Scientist: The target is the bleomycin resistance protein from Actinomycetes: MPKPQLFPSVIYRDFDTGAAFLAELGFVEVLVVRDESDPTRVEHSQFRWRDNGGLMAGSVRPDSEHAKESRVGTGGVYLVVDTDAEVDRVHARALAAGGTSIREPEDMDYGGRGSTVRDPEGNEWSIGSYPGE

The starting nanobody, numbered sequentially like the target, is: QVQLVESGGGLVQAGGSLRLSCAASGLTSSNYVAGWFRQAPGKEREFVAAILPRDRKGYADSVKGRFTISRDNSKNTQYLQMNSLKPEDTAVYYCAADEEIEGTHVEYLAYWGQGTQVTVSS

The predicted pose of the binder on its target:
């Protein structure tokens, strides 16, 4: 399997709540490195999406340009799932986990099914069964 | 060119301990990412532990508090200390490493060992 070369980066004010939401979308937590002086803050984390790729996430850090407050809630990616039915299931789990529906699940003109949710901190996650091309 | 060789596996009773070693040769830097993974029969390989640059350590939830990863750079050897072992820990354990220090995701490390069997009997 080719090594992925693109990983989205997401910054949370409340990492543990954000990570719980990511798990409900279908991300698998691989590694979490907590700050030594404040364990409620996460310096670095890695999540896997299905069988290739994933994302990296951390806590807001006021003294970091890439983790500053203004980066909270600015994330957005398209996540591929296997089936039309999984699009609906992920959307429902996301809402139950505190997300907001931006686009209800619907069939797409180009094939497959799609939906979009916003997480509790404002990141937008599109979920679709169309594999991309 | 880089080779990783695991040792220290074996049979142990539940509640026991083992220390796995992974000797590396051919590394060009002492500043590398180190990791351990395991695979039980019929299951996917799963992450166990890693040391990232600047000695930052991460663990899978299933092993936190029981397993400790460490590294001795003078010997180019990484270790996995496994305490309070459970039958669920039975697997082939693989060490892994990568000399790319920026942006490395631990599930995509460049170099892998051949594995060592750990069997935990009830």
């Amino acid at each position: 399997m080719p090594k992925p070369q693109l990983f989205p980066s997401v910054i949370y004010r409340d990492f543990d709540t954000g990570a719980a939401f990511l798990a409900e979308l279908g991300f698998v937590e691989v590694l979490v490195v907590r700050d030594e002086s404040d364990p409620t803050r996460v310096e670095h984390s890695q999540f896997r999406w299905r069988d290739n790729g994933g994302l990296m996430a951390g806590s807001v850090r006021p003294d970091s340009e890439h983790a500053k407050e203004s980066r909270v809630g600015t994330g957005g990616v398209y996540l591929v799932v296997d089936t039309d039915a999984e699009v609906d299931r992920v959307h429902a789990r996301a809402l139950a986990a505190g997300g907001t529906s931006i686009r209800e699940p619907e069939d797409m003109d180009y094939g497959g099914r799609g939906s979009t949710v916003r997480d509790p901190e404002g990141n937008e996650w599109s979920i679709g069964s169309y594999p991309g091309e | 060119q880089v080779q990783l060789v695991e040792s220290g596996g074996g049979l142990v009773q539940a509640g026991g301990s083992l220390r796995l070693s992974c000797a590396a040769s051919g590394l060009t830097s002492s500043n590398y990412v180190a990791g351990w993974f395991r695979q039980a029969p019929g299951k996917e390989r799963e992450f166990v532990a890693a040391i990232l640059p600047r000695d930052r350590k991460g663990y899978a939830d299933s092993v936190k508090g029981r397993f400790t990863i460490s590294r001795d750079n003078s010997k180019n050897t990484q270790y996995l200390q496994m305490n309070s072992l459970k039958p669920e820990d039975t697997a082939v354990y693989y060490c892994a490493a990568d000399e790319e220090i920026e942006g490395t995701h631990v599930e995509y490390l460049a170099y892998w060992g051949q594995g060592t069997q750990v069997t935990v009997s009830s």

Colleague: Every structure and binding outcome here is computed rather than measured.

Scientist: Is L52F with E107G favourable for binding?

Colleague: Strongly unfavourable, the predictions say. In CDR2, Leu52 grazes target Leu31, Val33 and His44, while Glu107 in CDR3 rests on target Val30 and forms a salt bridge with Arg48. The mutant has no reliable placement; added bulk at 52 or the missing side chain at 107 could be responsible.

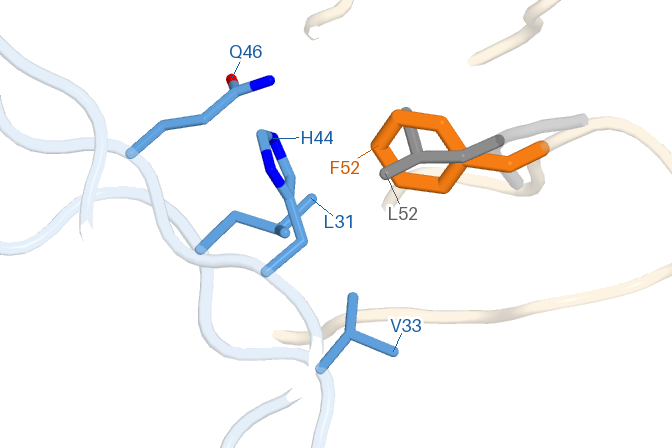
L52F overlaid on the earlier pose near target Leu31, Val33 and His44, with the old side chain gray, the new orange and target residues blue. In every panel, a dashed line is a polar contact in that particular model; only those that persist from model to model count as bonds in the text.

Scientist: Does R56M with Y108W favour binding?

Colleague: It is predicted to, and becomes the incumbent. Binder Met56 keeps arginine's contact with target Val33 and adds His44. Trp108, like tyrosine, covers target Pro4 and Phe7, and now lies along Asn52, Gly53 and Gly54. Broader packing may outweigh the losses: tyrosine's Lys3 contact, its hydrogen bond to Gly53's backbone, and binder Glu107's salt bridge. Neither mutation earns the credit alone.

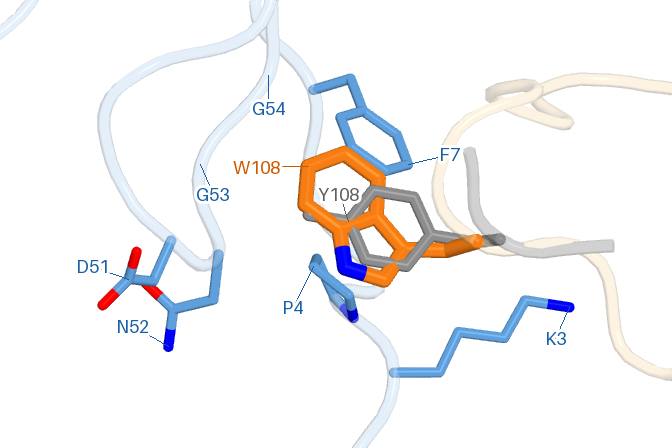
Y108W among target Pro4, Phe7, Asn52, Gly53 and Gly54.

Scientist: Would L52W, E100K and H105Y improve on the incumbent?

Colleague: No, they are a large predicted step backward, leaving no dependable pose. In the incumbent, Leu52 meets target Leu31, and His105 in CDR3 nestles against target Phe7, Gln46 and Met56, hydrogen-bonding to the target's Phe47 backbone. Larger rings may not fit, and Lys100 would put positive charge near target Lys3.

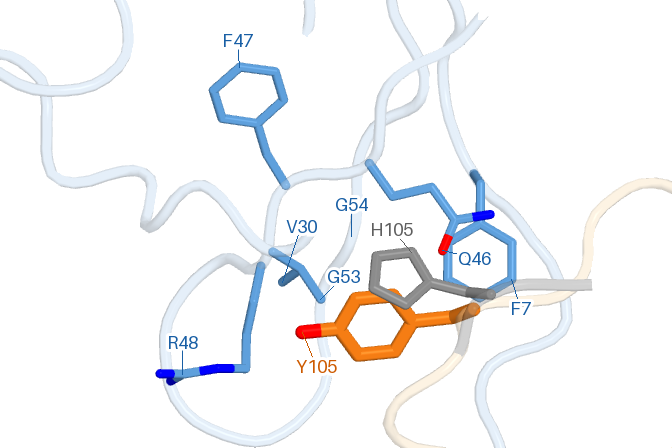
H105Y overlaid on the earlier pose near target Phe7, Gln46 and Phe47.

Scientist: How does the G103S, V106I mutant bind?

Colleague: More weakly than the incumbent, as modelled. Ser103, like glycine, only brushes target Phe7 and Met56. Ile106 retains valine's Leu31 contact and backbone hydrogen bond to target Gln46, and adds Val30. However, binder Leu52 loses target Leu31, so the extra bulk may disturb neighbouring packing.

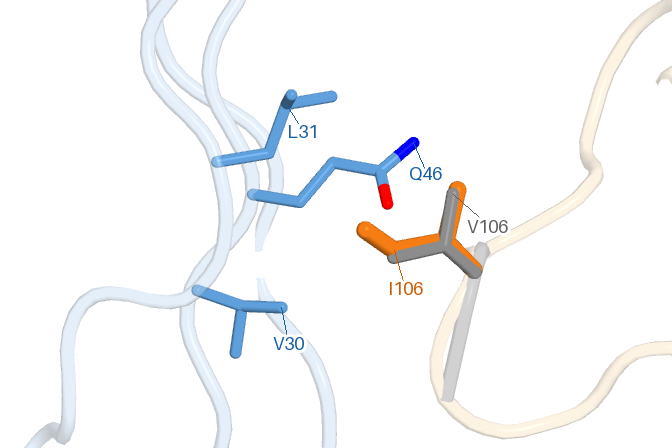
V106I beside target Val30, Leu31 and Gln46.

Scientist: Are M56K, E107V and W108Q worth making?

Colleague: Probably not; predicted binding falls steeply, and the complex is unresolved. Glutamine cannot match tryptophan's broad face against target Pro4 and Phe7, which may matter. Lysine also brings charge beside target Val33, and valine shortens the reach toward Val30 and Arg48.

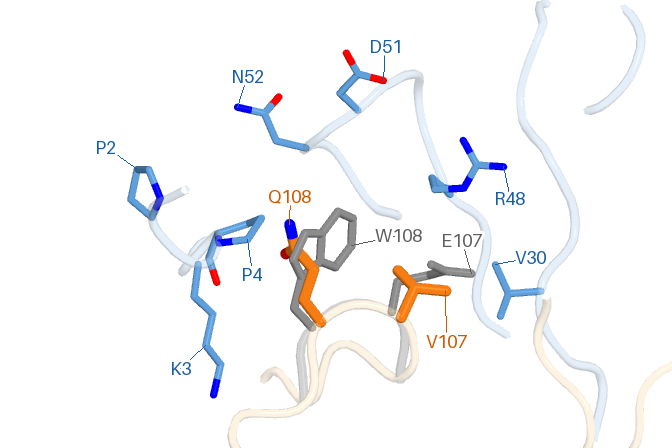
W108Q and E107V overlaid on the earlier pose near target Pro4, Val30, Arg48 and Asn52.

Scientist: Characterise the outcome of K57E, G103Q and H105D.

Colleague: Severely impaired binding is predicted, with no trustworthy pose. Binder Lys57 only skims target Val33, and Gly103 contributes little contact. Replacing the well-packed His105 ring with a small, charged carboxylate is therefore my main suspect, though it isn't isolated.

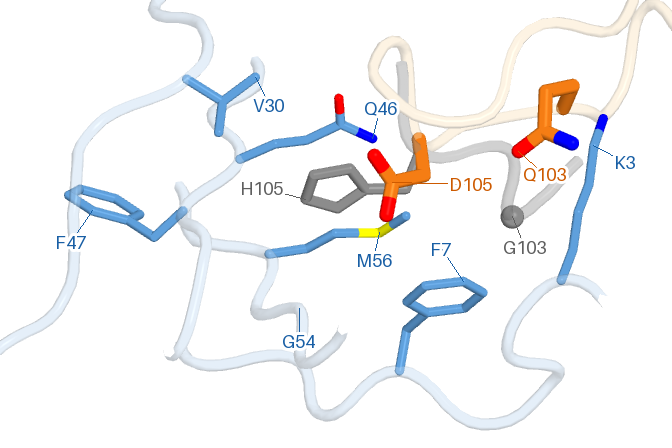
H105D and G103Q near target Phe7, Gln46, Phe47 and Met56.

Scientist: Is E99D with E107L favourable or unfavourable?

Colleague: Neither; the prediction looks neutral, so the incumbent stays. Binder position 99 has no lasting target contact either way. Leu107 lies against target Val30 and Arg48 just as glutamate does, suggesting that nonpolar packing can serve here without a charge.

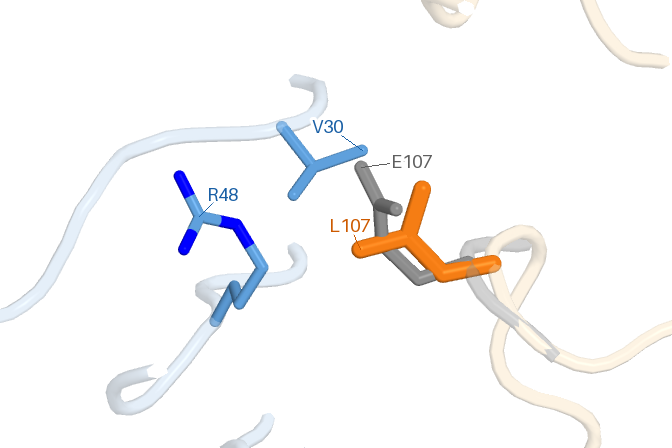
E107L beside target Val30 and Arg48.

Scientist: Do L52T, M56I and G58W favour binding?

Colleague: They heavily disfavour it in the predictions, and the binder finds no convincing position. Threonine and isoleucine branch close to the backbone, which may spoil CDR2's fit against target Leu31, Val33 and His44. Tryptophan also needs far more room than Gly58, which just grazes that valine.

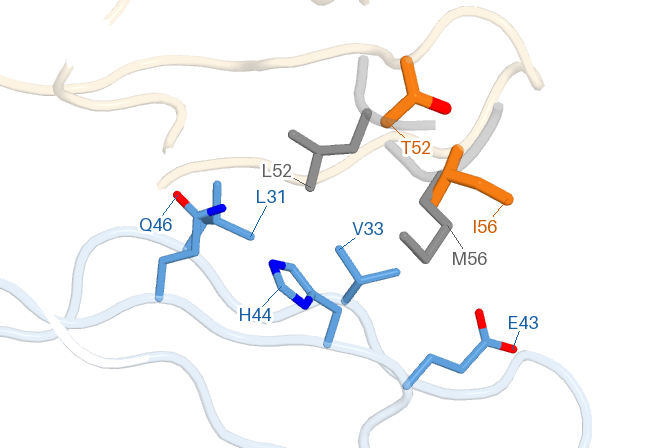
M56I and L52T overlaid on the earlier pose near target Leu31, Val33 and His44.

Scientist: Is the K57R, G103E, T104Y mutant an improvement?

Colleague: No, a predicted step backward. Arg57 stays marginal at target Val33, Glu103 gives up glycine's faint contacts, and Tyr104 preserves the backbone hydrogen bond to target Gln46. Binder His105 gains target Gly54 and Val106 gains Gln46, but Leu52 loses Leu31. That shift may be the cost.

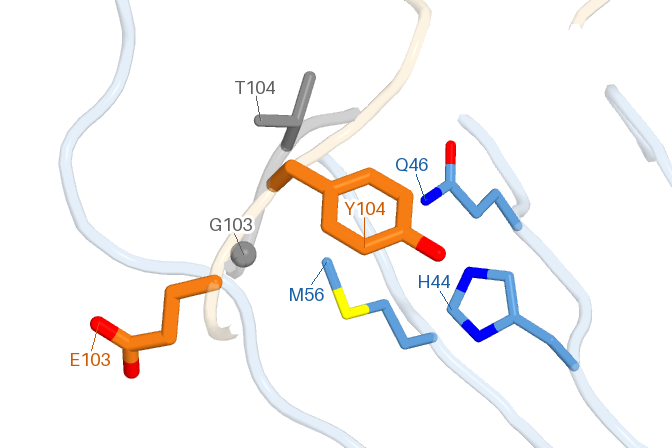
T104Y and G103E near target His44, Gln46 and Met56.

Scientist: How do T104L, H105S and E107L compare with the incumbent?

Colleague: Expected binding is much weaker, with no settled pose. E107L was tolerated earlier, pointing toward the other mutations. Position 104 binds target Gln46 through its backbone, which leucine retains, whereas serine probably cannot fill histidine's space beside target Phe7.

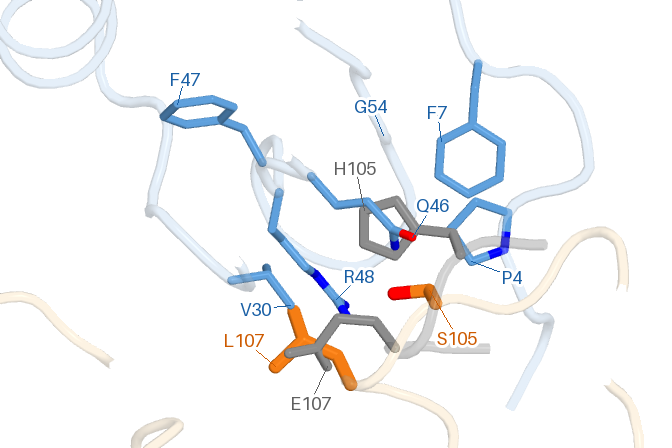
H105S and E107L near target Phe7, Val30, Gln46 and Arg48.

Scientist: What about L52Y with D98V? Worth it?

Colleague: Probably not; a large loss is predicted, and the pose is uncertain. Valine cannot reproduce the salt bridge from Asp98 in CDR3 to target Lys3, and tyrosine may crowd the spot where Leu52 meets target Leu31.

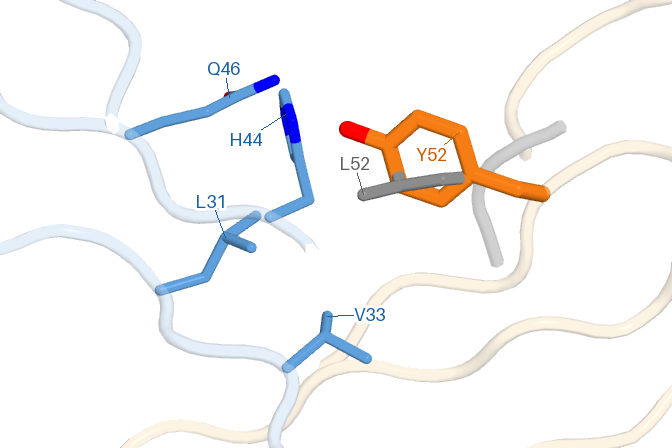
L52Y overlaid on the earlier pose near target Leu31, Val33 and His44.

Scientist: What is the outcome of E99D, I101T and E107L?

Colleague: Improved predicted binding, and all three carry forward. E99D with E107L was neutral, so I101T appears to make the difference in this combination. The contacts don't explain why: binder positions 99 and 101 have no steady target partner before or after, and Leu107 simply keeps target Val30 and Arg48.

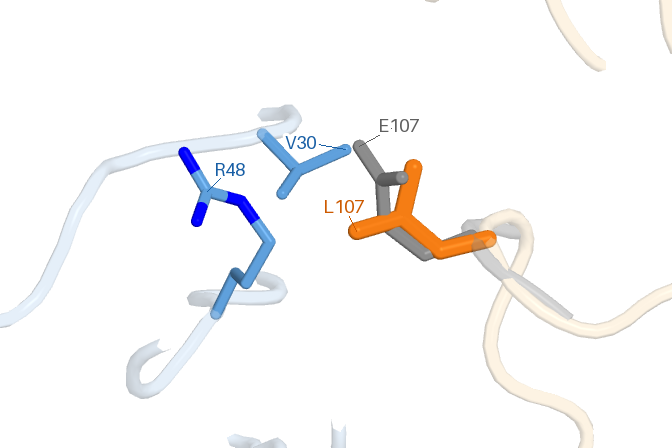
E107L next to target Val30 and Arg48.

Scientist: Are E100S, G103E and T104V favourable?

Colleague: Favourable, by prediction, giving a new incumbent. Ser100 surrenders the salt bridge that Glu100 makes with target Lys3 in the preceding design. Glu103 now leans on target Met56, which glycine only brushed, and Val104 keeps the backbone bond to Gln46. The added packing may help, but G103E also appeared in a weaker mutant without that contact, so context seems to matter.

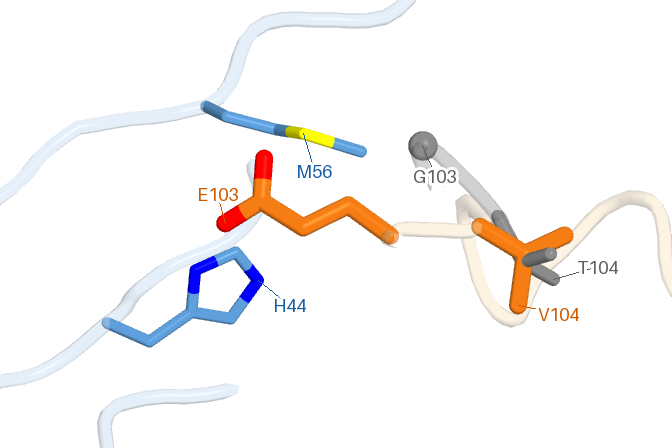
T104V and G103E near target His44 and Met56.

Scientist: Does V33I with D55G on the binder favour binding?

Colleague: It sharply disfavours predicted binding. Neither position, in CDR1 and CDR2 respectively, holds a target contact before or after. Binder Met56 gains target Glu43 while Leu52 loses Leu31. An altered loop shape is possible, but these contacts hardly explain so large a drop.

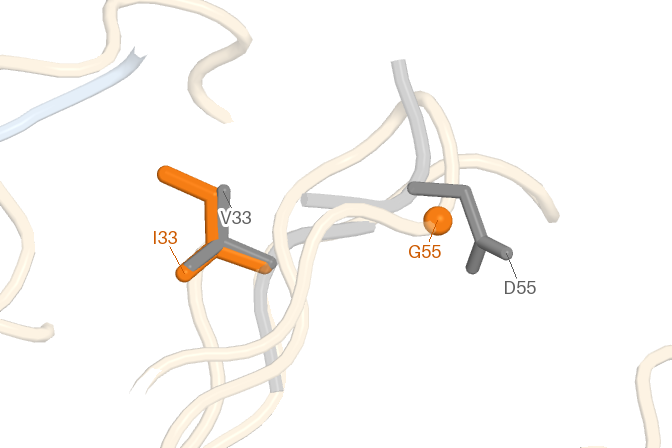
D55G and V33I with the old binder overlaid on the new pose, and no target residue near enough to draw.

Scientist: Would L52V, E103K and H105F be an improvement?

Colleague: No, a major predicted setback, without a credible pose. Phenylalanine keeps a ring but lacks the nitrogens histidine can offer the target's Phe47 backbone. Valine may fall short of target Leu31, and lysine reverses the charge beside target Met56. Any of these could contribute.

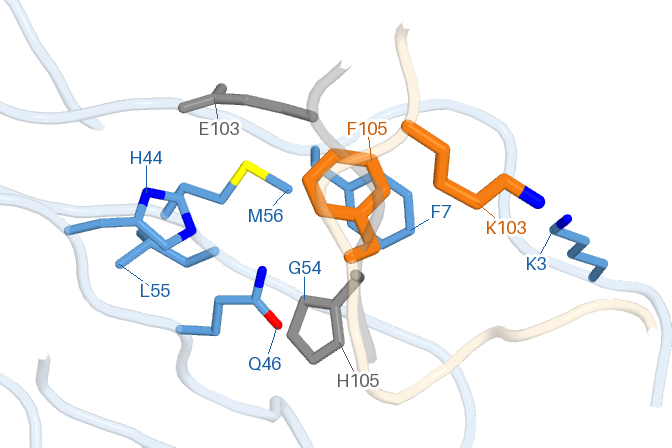
H105F and E103K overlaid on the earlier pose near target Phe7, Gln46, Gly54 and Met56.

Scientist: How does the D98N, E103K mutant bind?

Colleague: Far more weakly than the incumbent, as computed, with no clear placement. Asp98 now only grazes target Lys3, while Glu103 rests on target Met56. Both mutations make CDR3 less negative, which may suit the area around Lys3 poorly.

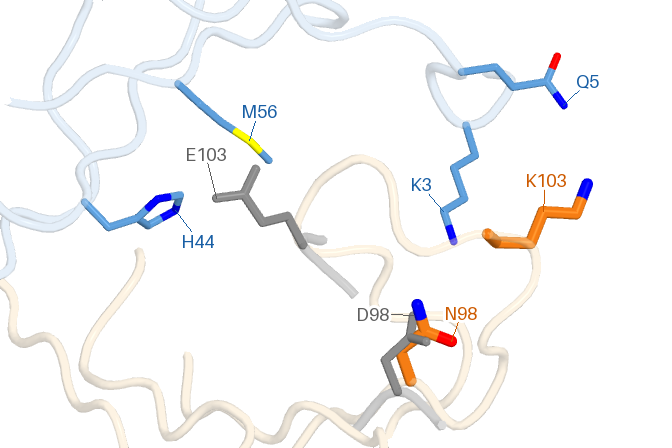
E103K and D98N overlaid on the earlier pose near target Lys3, His44 and Met56.

Scientist: Is it worth trying L52D, Y59W and L107F?

Colleague: Probably not; predicted binding plunges and no pose is convincing. Aspartate puts charge against the target's nonpolar Leu31, and phenylalanine may be too bulky beside Val30 and Arg48. Binder Tyr59 has no steady target contact to lose.

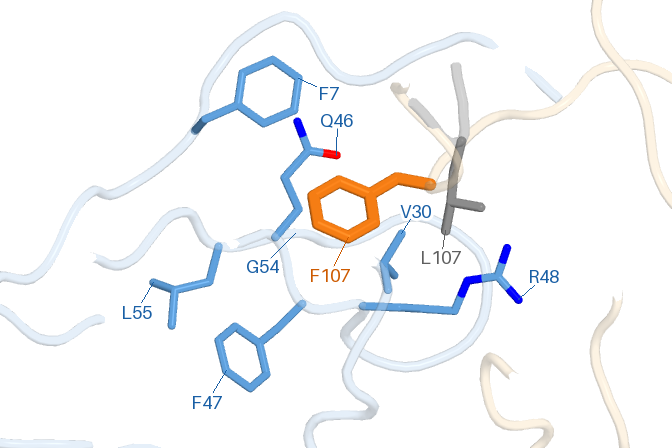
L107F near target Val30, Gln46 and Arg48.

Scientist: Characterise D98N, V104L and L107K.

Colleague: Greatly impaired binding is predicted, with the pose undetermined. Lys107 would face the target's likewise positive Arg48, and Asn98 removes a negative charge near Lys3. Leucine could still make Val104's backbone bond to target Gln46, though its bulk might interfere.

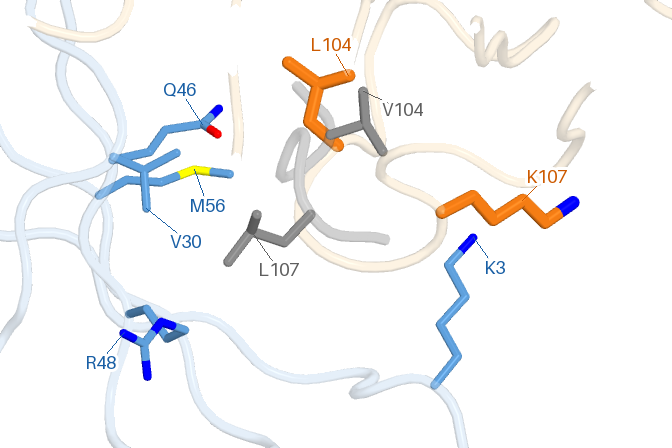
V104L and L107K overlaid on the earlier pose near target Val30, Gln46 and Arg48.

Scientist: Which design comes out best?

Colleague: The one carrying R56M, E99D, E100S, I101T, G103E, T104V, E107L and Y108W. Its predicted binding is far better than the start's, with moderate confidence in the interface: QVQLVESGGGLVQAGGSLRLSCAASGLTSSNYVAGWFRQAPGKEREFVAAILPRDMKGYADSVKGRFTISRDNSKNTQYLQMNSLKPEDTAVYYCAADDSTEEVHVLWLAYWGQGTQVTVSS

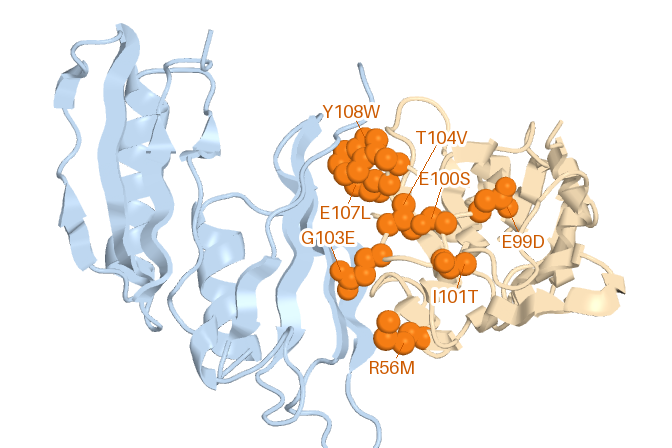
The final complex, target pale blue and binder pale orange, with side chains that differ from the start as orange spheres.

Scientist: So what does this target want from a binder?

Colleague: The predictions favour a closely fitted CDR3. Val104 and Val106 hydrogen-bond through their backbones to target Gln46, while His105 supplies a polar ring against target Phe7 and bonds to the target's Phe47 backbone. Leucine or glutamate fits at 107, beside target Val30 and Arg48. Tryptophan at 108 spans target Lys3, Pro4, Phe7 and the stretch from Asn52 to Gly54, and Glu103 rests on target Met56.

Nonpolar side chains cover the target strand from Val30 to Val33: the binder's framework Phe47, Leu52, Val106 and Met56. Binder Asp61 remains near the like-charged target Glu29, an untested possible weakness.

The predictions argue against replacing binder Leu52, His105 or Asp98, loosening Leu52's contact with target Leu31, or putting lysine at 100, 103 or 107. Those mutations always came with others, so each is a caution rather than an isolated effect.